The target was a mobile element protein from Enterobacterales.

Target sequence: MALNDSKIRAAKPLAKSYKLTDSQGLYLTVSASGAKLWYFRYRLGGKENRLAFGPYPQTTLSEAREKRDAARNKRPAFGDRRQSSTSVSP

Starting minibinder sequence: SSEEEFYNVLIKEAEGMTLIDIEARYDKKKGNLSIYFTFKDKNGKKRFPFIMAKISKKGAKIIKKVIKKVKKMSAKTAVKIILQLIKLLQ

Modelled complex:
Amino acid sequence: MALNDSKIRAAKPLAKSYKLTDSQGLYLTVSASGAKLWYFRYRLGGKENRLAFGPYPQTTLSEAREKRDAARNKRPAFGDRRQSSTSVSP
Amino acid sequence: SSEEEFYNVLIKEAEGMTLIDIEARYDKKKGNLSIYFTFKDKNGKKRFPFIMAKISKKGAKIIKKVIKKVKKMSAKTAVKIILQLIKLLQ
């Protein structure tokens, strides 16, 4: 289920850092200190990577989703032209 | 704070990385400056950190000028300077 502001505001720090998942690679971490940070997870060349998008609430849910959409559209093309080239296979 | 922890994450992710390139693109309609980093880790694998911030056209021009200077610095120093500028110009 995608996140909403109620869920995010209700999230409290625990002894260990944990994740709240939105969709399409976007998630929020909640650290033991209570810091809330947006990340975007994606795969490139079969390997998982992540990008830090910013702190909550300075970066809103809407802004984090905008960053996710921008990254999804540009990251593979930015670093690897094979994903949309004339020889896309298999 | 979440903002401080975010800066520390970005700076830590740049440690030990070789800075290959920085590119900036300004979306005039949305007022977004997108900054695309290309890093290379110890194993030669490329990493593509991404920052997007709301910034005025004048602010974006200043950041683009600074990007030309910081391309010759360490990845960590370049990230620090760019984050400082974004904070100042927002």
């Amino acid at each position: 289920m995608a996140l909403n502001d109620s869920k995010i505001r209700a999230a409290k720090p625990l002894a260990k850092s944990y994740k709240l998942t939105d969709s399409q690679g976007l998630y929020l971490t909640v650290s033991a200190s209570g810091a809330k940070l947006w990340y975007f997870r994606y795969r490139l060349g079969g390997k998982e990577n992540r990008l830090a998008f910013g702190p909550y609430p300075q970066t809103t849910l809407s802004e984090a989703r905008e960053k996710r959409d921008a990254a999804r559209n540009k990251r593979p093309a930015f670093g690897d032209r094979r994903q949309s080239s004339t020889s896309v296979s298999p | 704070s979440s903002e401080e922890e975010f800066y520390n994450v970005l700076i830590k992710e740049a440690e030990g990385m070789t800075l290959i390139d920085i590119e900036a693109r300004y979306d005039k309609k949305k007022g977004n400056l997108s900054i695309y980093f290309t890093f290379k880790d110890k194993n030669g694998k490329k990493r593509f950190p991404f920052i997007m911030a709301k910034i005025s056209k004048k602010g974006a021009k200043i950041i683009k000028k600074v990007i030309k200077k910081v391309k010759k610095m360490s990845a960590k120093t370049a990230v620090k300077i760019i984050l400082q500028l974004i904070k100042l110009l927002q």

All structures and binding outcomes described here were computational predictions, not measurements.

Once Glu5His and Glu23Lys were adopted, the binder was predicted to hold the target far more loosely than the starting design did. Glu5, in the binder's first helix, had rested against target Ala35 and Leu37, while Glu23, in its first strand, had no steady partner. The mutant found no reliable binding position, so neither substitution could be singled out, and the starting design remained the parent.

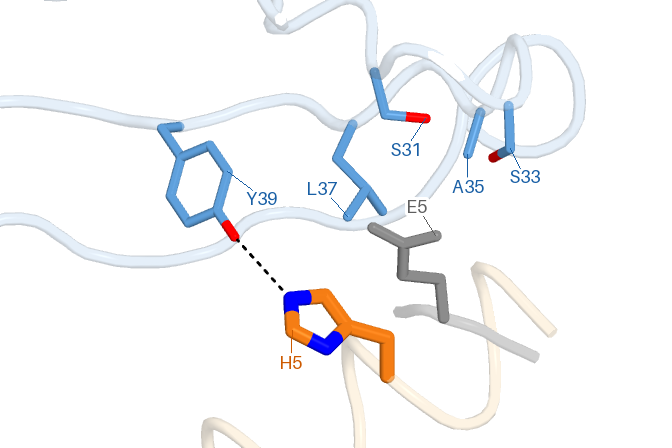
Glu5His near target Ser33, Ala35 and Leu37, with the old side chain in gray, the new one in orange and target residues in blue. Each close-up shows one of several predicted models, with close polar atoms joined by dashes; the text follows the consensus of the predictions, so the two can differ.

With Leu10Ile and Arg25Ala, the modelled complex was about as stable as before. Either isomer at helix position 10 only grazed target Ala52. In the first strand, alanine removed a positive charge from beside target Lys74 but made no lasting contact of its own. Relieving that repulsion brought no evident gain in this pairing, and the parent was kept.

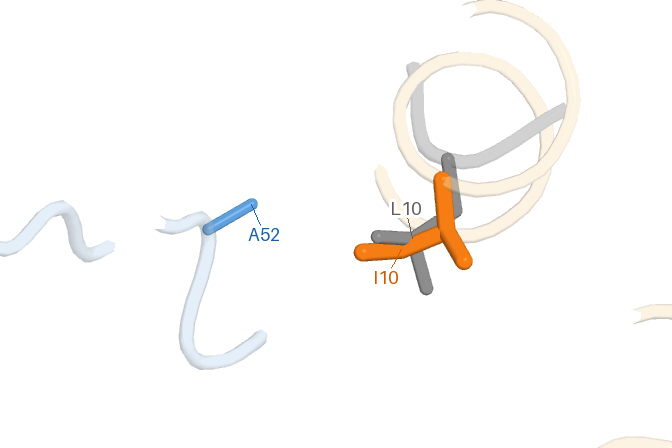
Leu10Ile beside target Ala52.

Given Ser2Ala, the mutant was expected to roughly equal the parent in binding. Ser2, at the start of the helix, had touched target Ala35 and Pro55 and hydrogen-bonded to the backbone of Lys36. Alanine retained only the Ala35 contact, suggesting that the hydrogen bond was dispensable. The serine stayed.

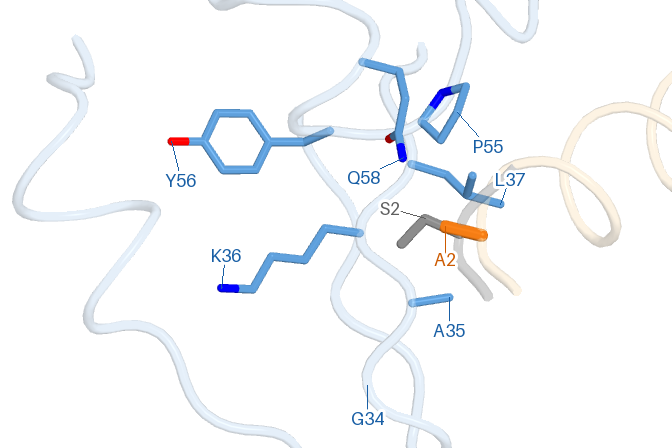
Ser2Ala among target Ala35, Lys36 and Pro55.

Following Arg25Tyr and Pro49Trp, predicted binding was far worse than the parent's. Arg25 had lain near target Lys74, and Pro49, in the binder's third strand, had just brushed target Leu51. Two large aromatic rings may have crowded the interface or disturbed the binder's sheet, but no dependable complex emerged to show which. Both were discarded.

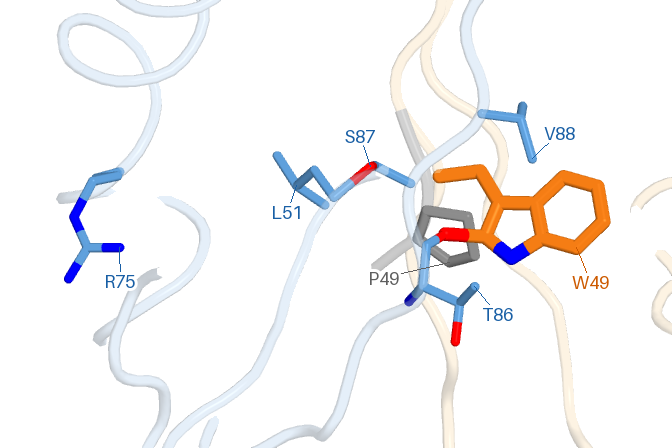
Pro49Trp near target Leu51 and Arg75.

For Ser2Asp, the computed verdict was strongly unfavorable, and the parent stood. The serine's contacts gave way to no convincing binding arrangement at all. Since alanine had been tolerated, losing the hydroxyl was an unlikely cause. More plausibly, a carboxylate, which is costly to strip of water, sat poorly against target Ala35, Pro55 and the neighboring backbone.

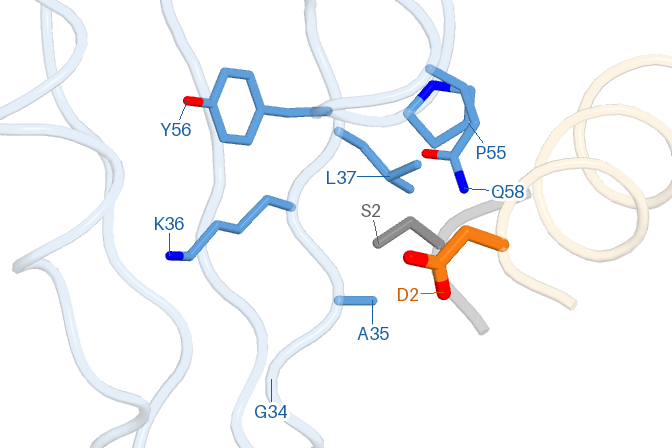
Ser2Asp among target Ala35, Lys36 and Pro55.

Together, Phe6Val, Tyr36Ser and Phe50Glu heavily disfavored predicted binding. Phe6 in the helix had covered the target strand from Ala52 to Pro55. Tyr36 in the second strand had leaned on target Lys74, and Phe50 in the third on Phe53, Ala70 and Ala71. Removing three rings and putting a charge against a nonpolar patch probably cost too much packing, though their shares could not be separated. The mutant had no credible placement and was dropped.

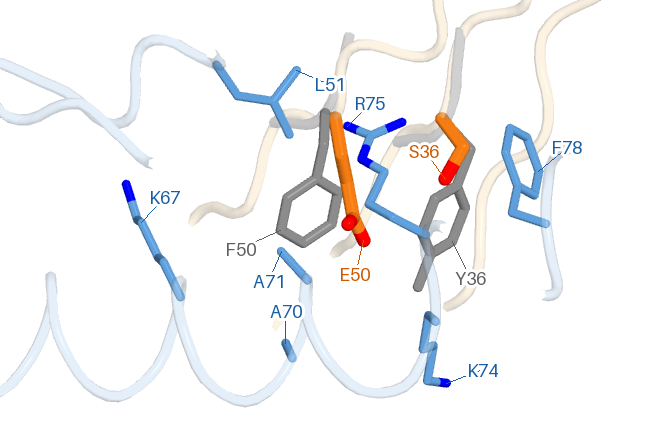
Phe50Glu and Tyr36Ser, laid onto the parent's pose, near target Ala70, Ala71 and Lys74.

Once Glu5Asp, Arg47Tyr and Pro49Phe were introduced, the binder was predicted to bind much more weakly. Glu5 had met target Ala35 and Leu37, while third-strand Arg47 and Pro49 had only skimmed Asn49 and Leu51, respectively. No trustworthy complex formed, and the parent was retained. An aromatic at position 49 had again accompanied a collapse, although again with other substitutions present.

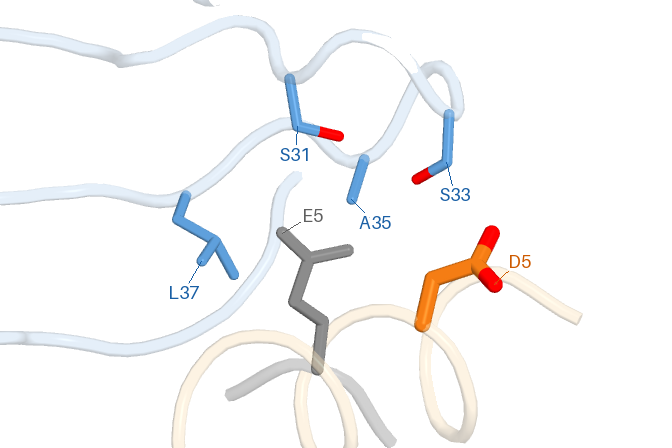
Glu5Asp near target Ala35 and Leu37.

With Phe6Tyr, the modelled complex was more stable, and this mutant became the parent. Tyrosine lay across the same target residues as phenylalanine: Ala52, Phe53, Gly54 and Pro55. A flat ring suits such a stretch, where glycine leaves the backbone accessible, but the contacts did not explain what the hydroxyl added.

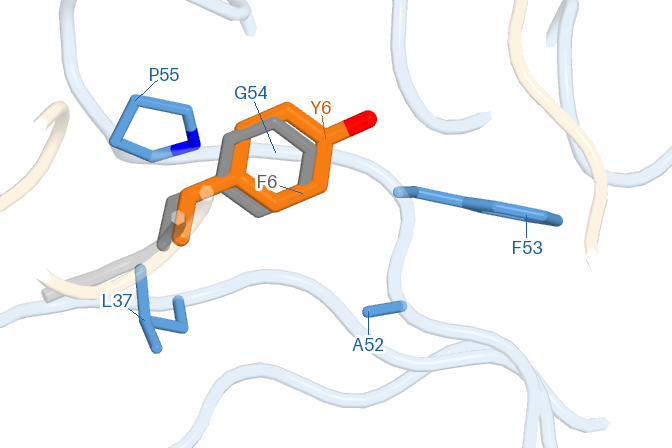
Phe6Tyr over target Ala52, Phe53, Gly54 and Pro55.

Given Tyr36Trp, Phe50Lys and Met52Asp, the mutant was expected to fall far short of the parent in binding. Tyr36 had contacted target Lys74, and Phe50 had nestled among Phe53, Lys67, Ala70 and Ala71. Met52, further along the third strand, had packed against Lys67 and hydrogen-bonded to it through its own backbone. Charging two hydrophobic positions was a plausible cause, but with no reliable pose the tryptophan could not be judged. None was kept.

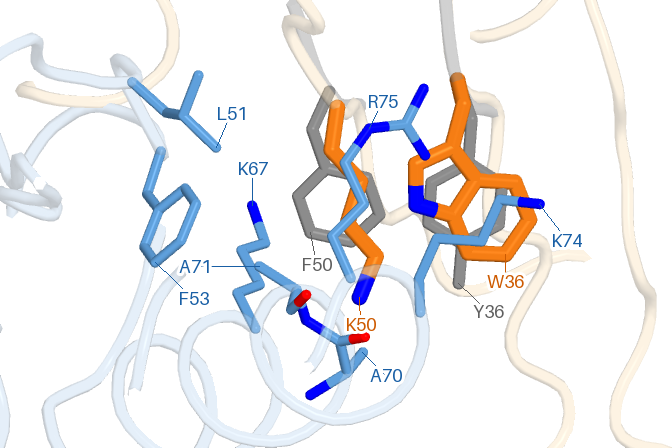
Phe50Lys and Tyr36Trp, superimposed on the parent's pose, near target Phe53, Lys67, Ala70 and Lys74.

Following Asn32Arg, Tyr36Phe and Pro49Leu, the target was predicted to be bound about as well as before. In the second strand, Arg32 turned a hydrogen bond with target Glu66 into a salt bridge, and Phe36 reached Arg75 and Phe78 as well as Lys74. Leu49, like proline, hardly met Leu51. Binder Glu5 also gained a hydrogen bond to target Ser33, and Phe48 a contact with Tyr42. These extra contacts brought no clear benefit, so the parent stayed.

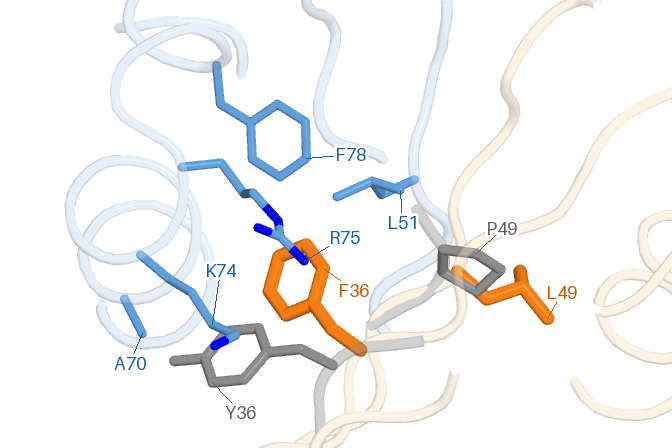
Tyr36Phe and Pro49Leu near target Leu51, Lys74, Arg75 and Phe78.

For Ala24Gly, Arg25Glu and Tyr36Trp, the computed verdict was favorable, and all three were carried forward. First-strand position 24 had no steady contact before or after. Glu25 replaced the repulsion with target Lys74 by a salt bridge, while the larger ring of Trp36 spread from Lys74 onto Ala70 and Ala71. Binder Arg47 also picked up a hydrogen bond to target Asn49. Both charge pairing and broader packing were reasonable explanations, but neither was isolated.

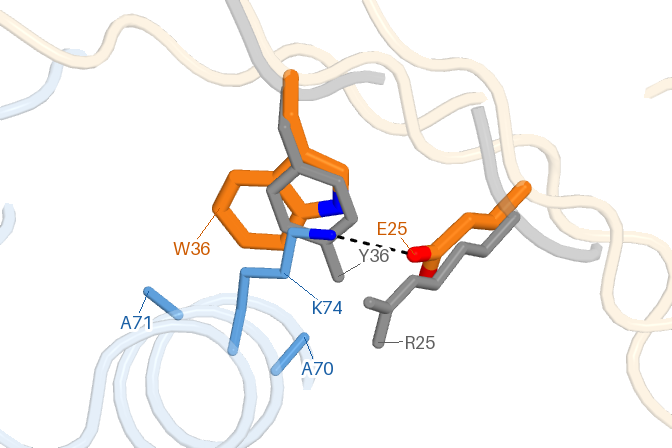
Tyr36Trp and Arg25Glu near target Ala70, Ala71 and Lys74.

In the third strand, Lys45Asn and Pro49Gln favored predicted binding, making this mutant the parent. Neutral Asn45 removed a positive charge from beside target Lys47, which it only grazed, and Gln49 remained marginal to Leu51. Elsewhere, binder Glu13 formed a salt bridge with target Arg50, and Trp36 exchanged Ala70 for Leu51 and Arg75. The gain may have come from reduced repulsion or from a resettling of the strand without its proline.

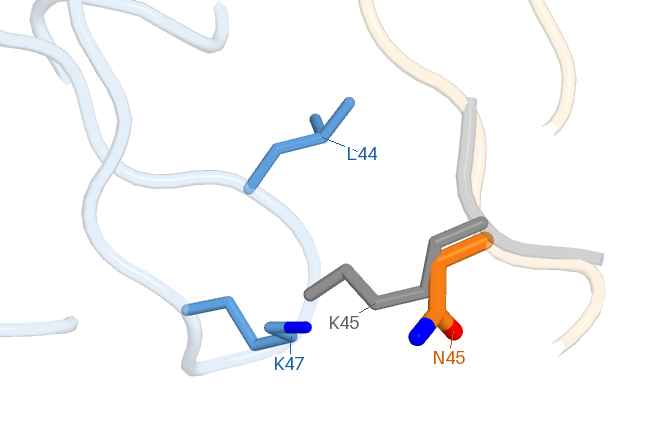
Lys45Asn near target Leu44 and Lys47.

Once Trp36Arg was adopted, the binder was predicted to grip the target far more loosely, and the substitution was rejected. Tryptophan had been cradled by target Leu51, Ala71, Lys74, Arg75 and Phe78, whereas arginine merely brushed Ala77. The salt bridge from binder Glu23 to Lys74 and the contact of Phe48 with Arg75 also disappeared. A positive side chain was probably ill suited to a hydrophobic site lined by two positive residues.

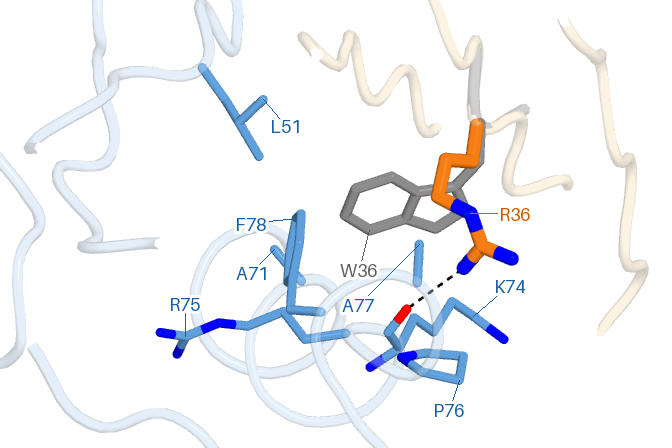
Trp36Arg among target Leu51, Lys74, Arg75, Ala77 and Phe78.

With Tyr6Phe, Trp36Val and Asn45Lys, the modelled complex was about as stable as the parent's. Phe6 kept the tyrosine's contacts, Val36 touched only target Arg75, and Lys45 had no steady partner. The Glu23 salt bridge was lost, but binder Phe50 gained target Leu51 and Met52 gained Ala70, perhaps compensating. This suggested that arginine's charge had mattered more than the missing ring, and it cautioned against treating Tyr6 or Asn45 as essential. The parent was unchanged.

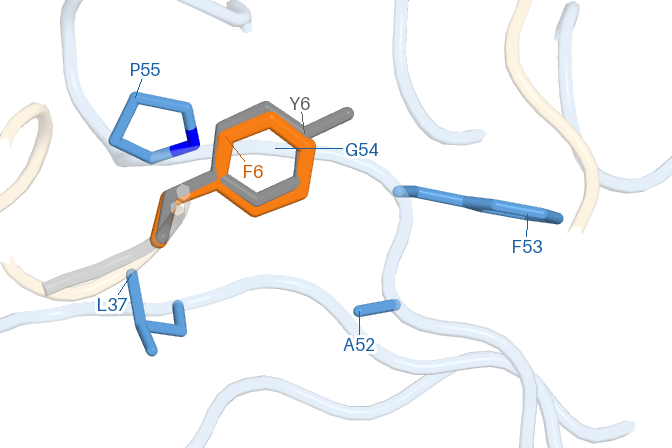
Tyr6Phe over the target strand from Ala52 to Pro55.

Given Ser2Gly, Glu5Asp and Arg47Ser, the mutant was expected to roughly match the parent in binding, and it was not taken up. Gly2 only skimmed target Leu37 and Pro55, Asp5 skimmed Ala35, and Ser47 gave up the hydrogen bond to Asn49. The Glu13 salt bridge went too, while the backbone of binder Phe48 gained a hydrogen bond to target Tyr42. Tolerance of Asp5 here pointed toward the aromatics at 47 and 49 as the cause of the earlier collapse.

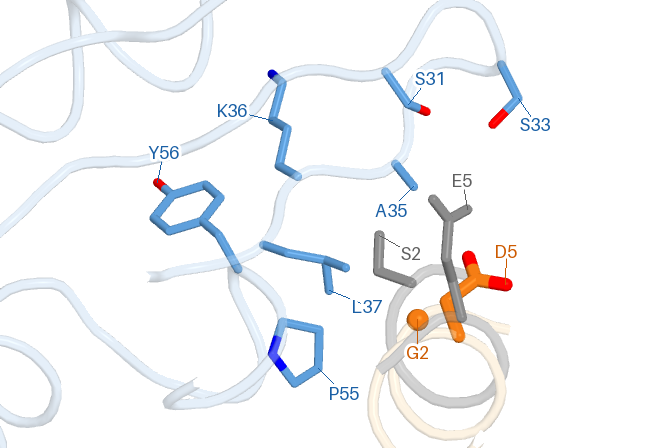
Ser2Gly and Glu5Asp near target Ala35, Leu37 and Pro55.

Following Arg47Asn, predicted binding was essentially unchanged, and the parent was kept. The shorter amide hydrogen-bonded to target Tyr42 instead of Asn49. Together with the serine mutant, this suggested that position 47 needed neither a positive charge nor a particular partner.

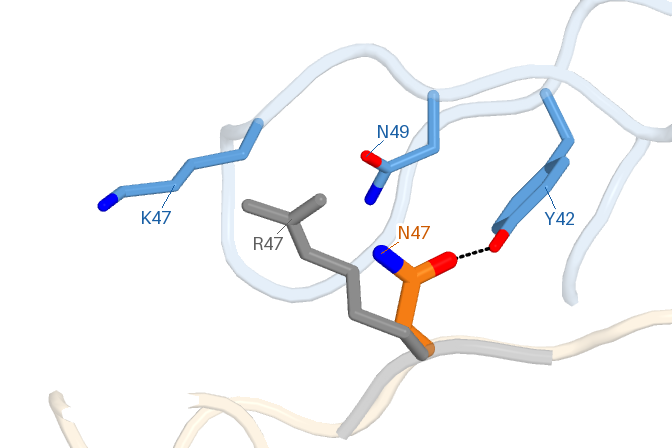
Arg47Asn near target Tyr42 and Asn49.

The best design carried Phe6Tyr, Ala24Gly, Arg25Glu, Tyr36Trp, Lys45Asn and Pro49Gln. It was predicted to bind far better than the starting design, with a confidently modelled interface.

Final sequence: SSEEEYYNVLIKEAEGMTLIDIEGEYDKKKGNLSIWFTFKDKNGNKRFQFIMAKISKKGAKIIKKVIKKVKKMSAKTAVKIILQLIKLLQ

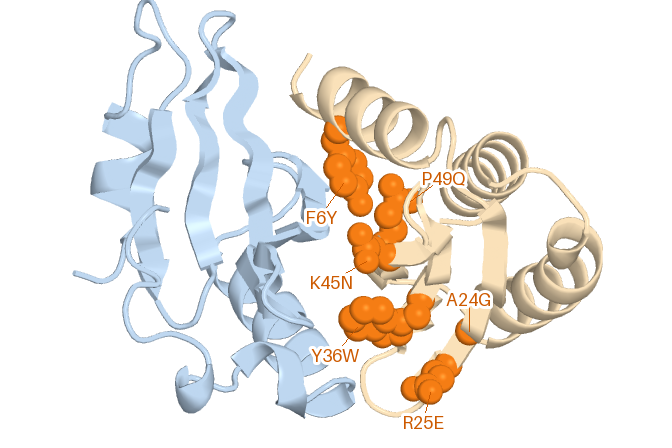
The whole final complex, with the target in pale blue, the binder in pale orange and side chains differing from the start as orange spheres.

Overall, the predictions favored hydrophobic packing on two parts of this target. On the strand from Ala52 to Pro55, they favored an aromatic at binder position 6, with tyrosine ahead in the only direct comparison. Around the helix from Glu66 to Phe78, the best design used Trp36, Phe48, Phe50 and Met52. Position 36 also accepted tyrosine, phenylalanine or valine in the combinations tried. Phe48, against target Tyr42, Leu44, Arg75 and Phe78, was never varied.

Around these anchors, the favored design offered complementary charges: binder Glu13 to target Arg50, Lys30 to Glu66, and an acid to Lys74, a role finally filled by Glu23 rather than Glu25. Binder position 2 accepted small, uncharged residues, and position 47 several polar ones. The clearest things to avoid were aspartate at 2 and arginine at 36. Charges at 50 and 52 and aromatics at 49 also looked unfavorable, though they were seen only alongside other substitutions.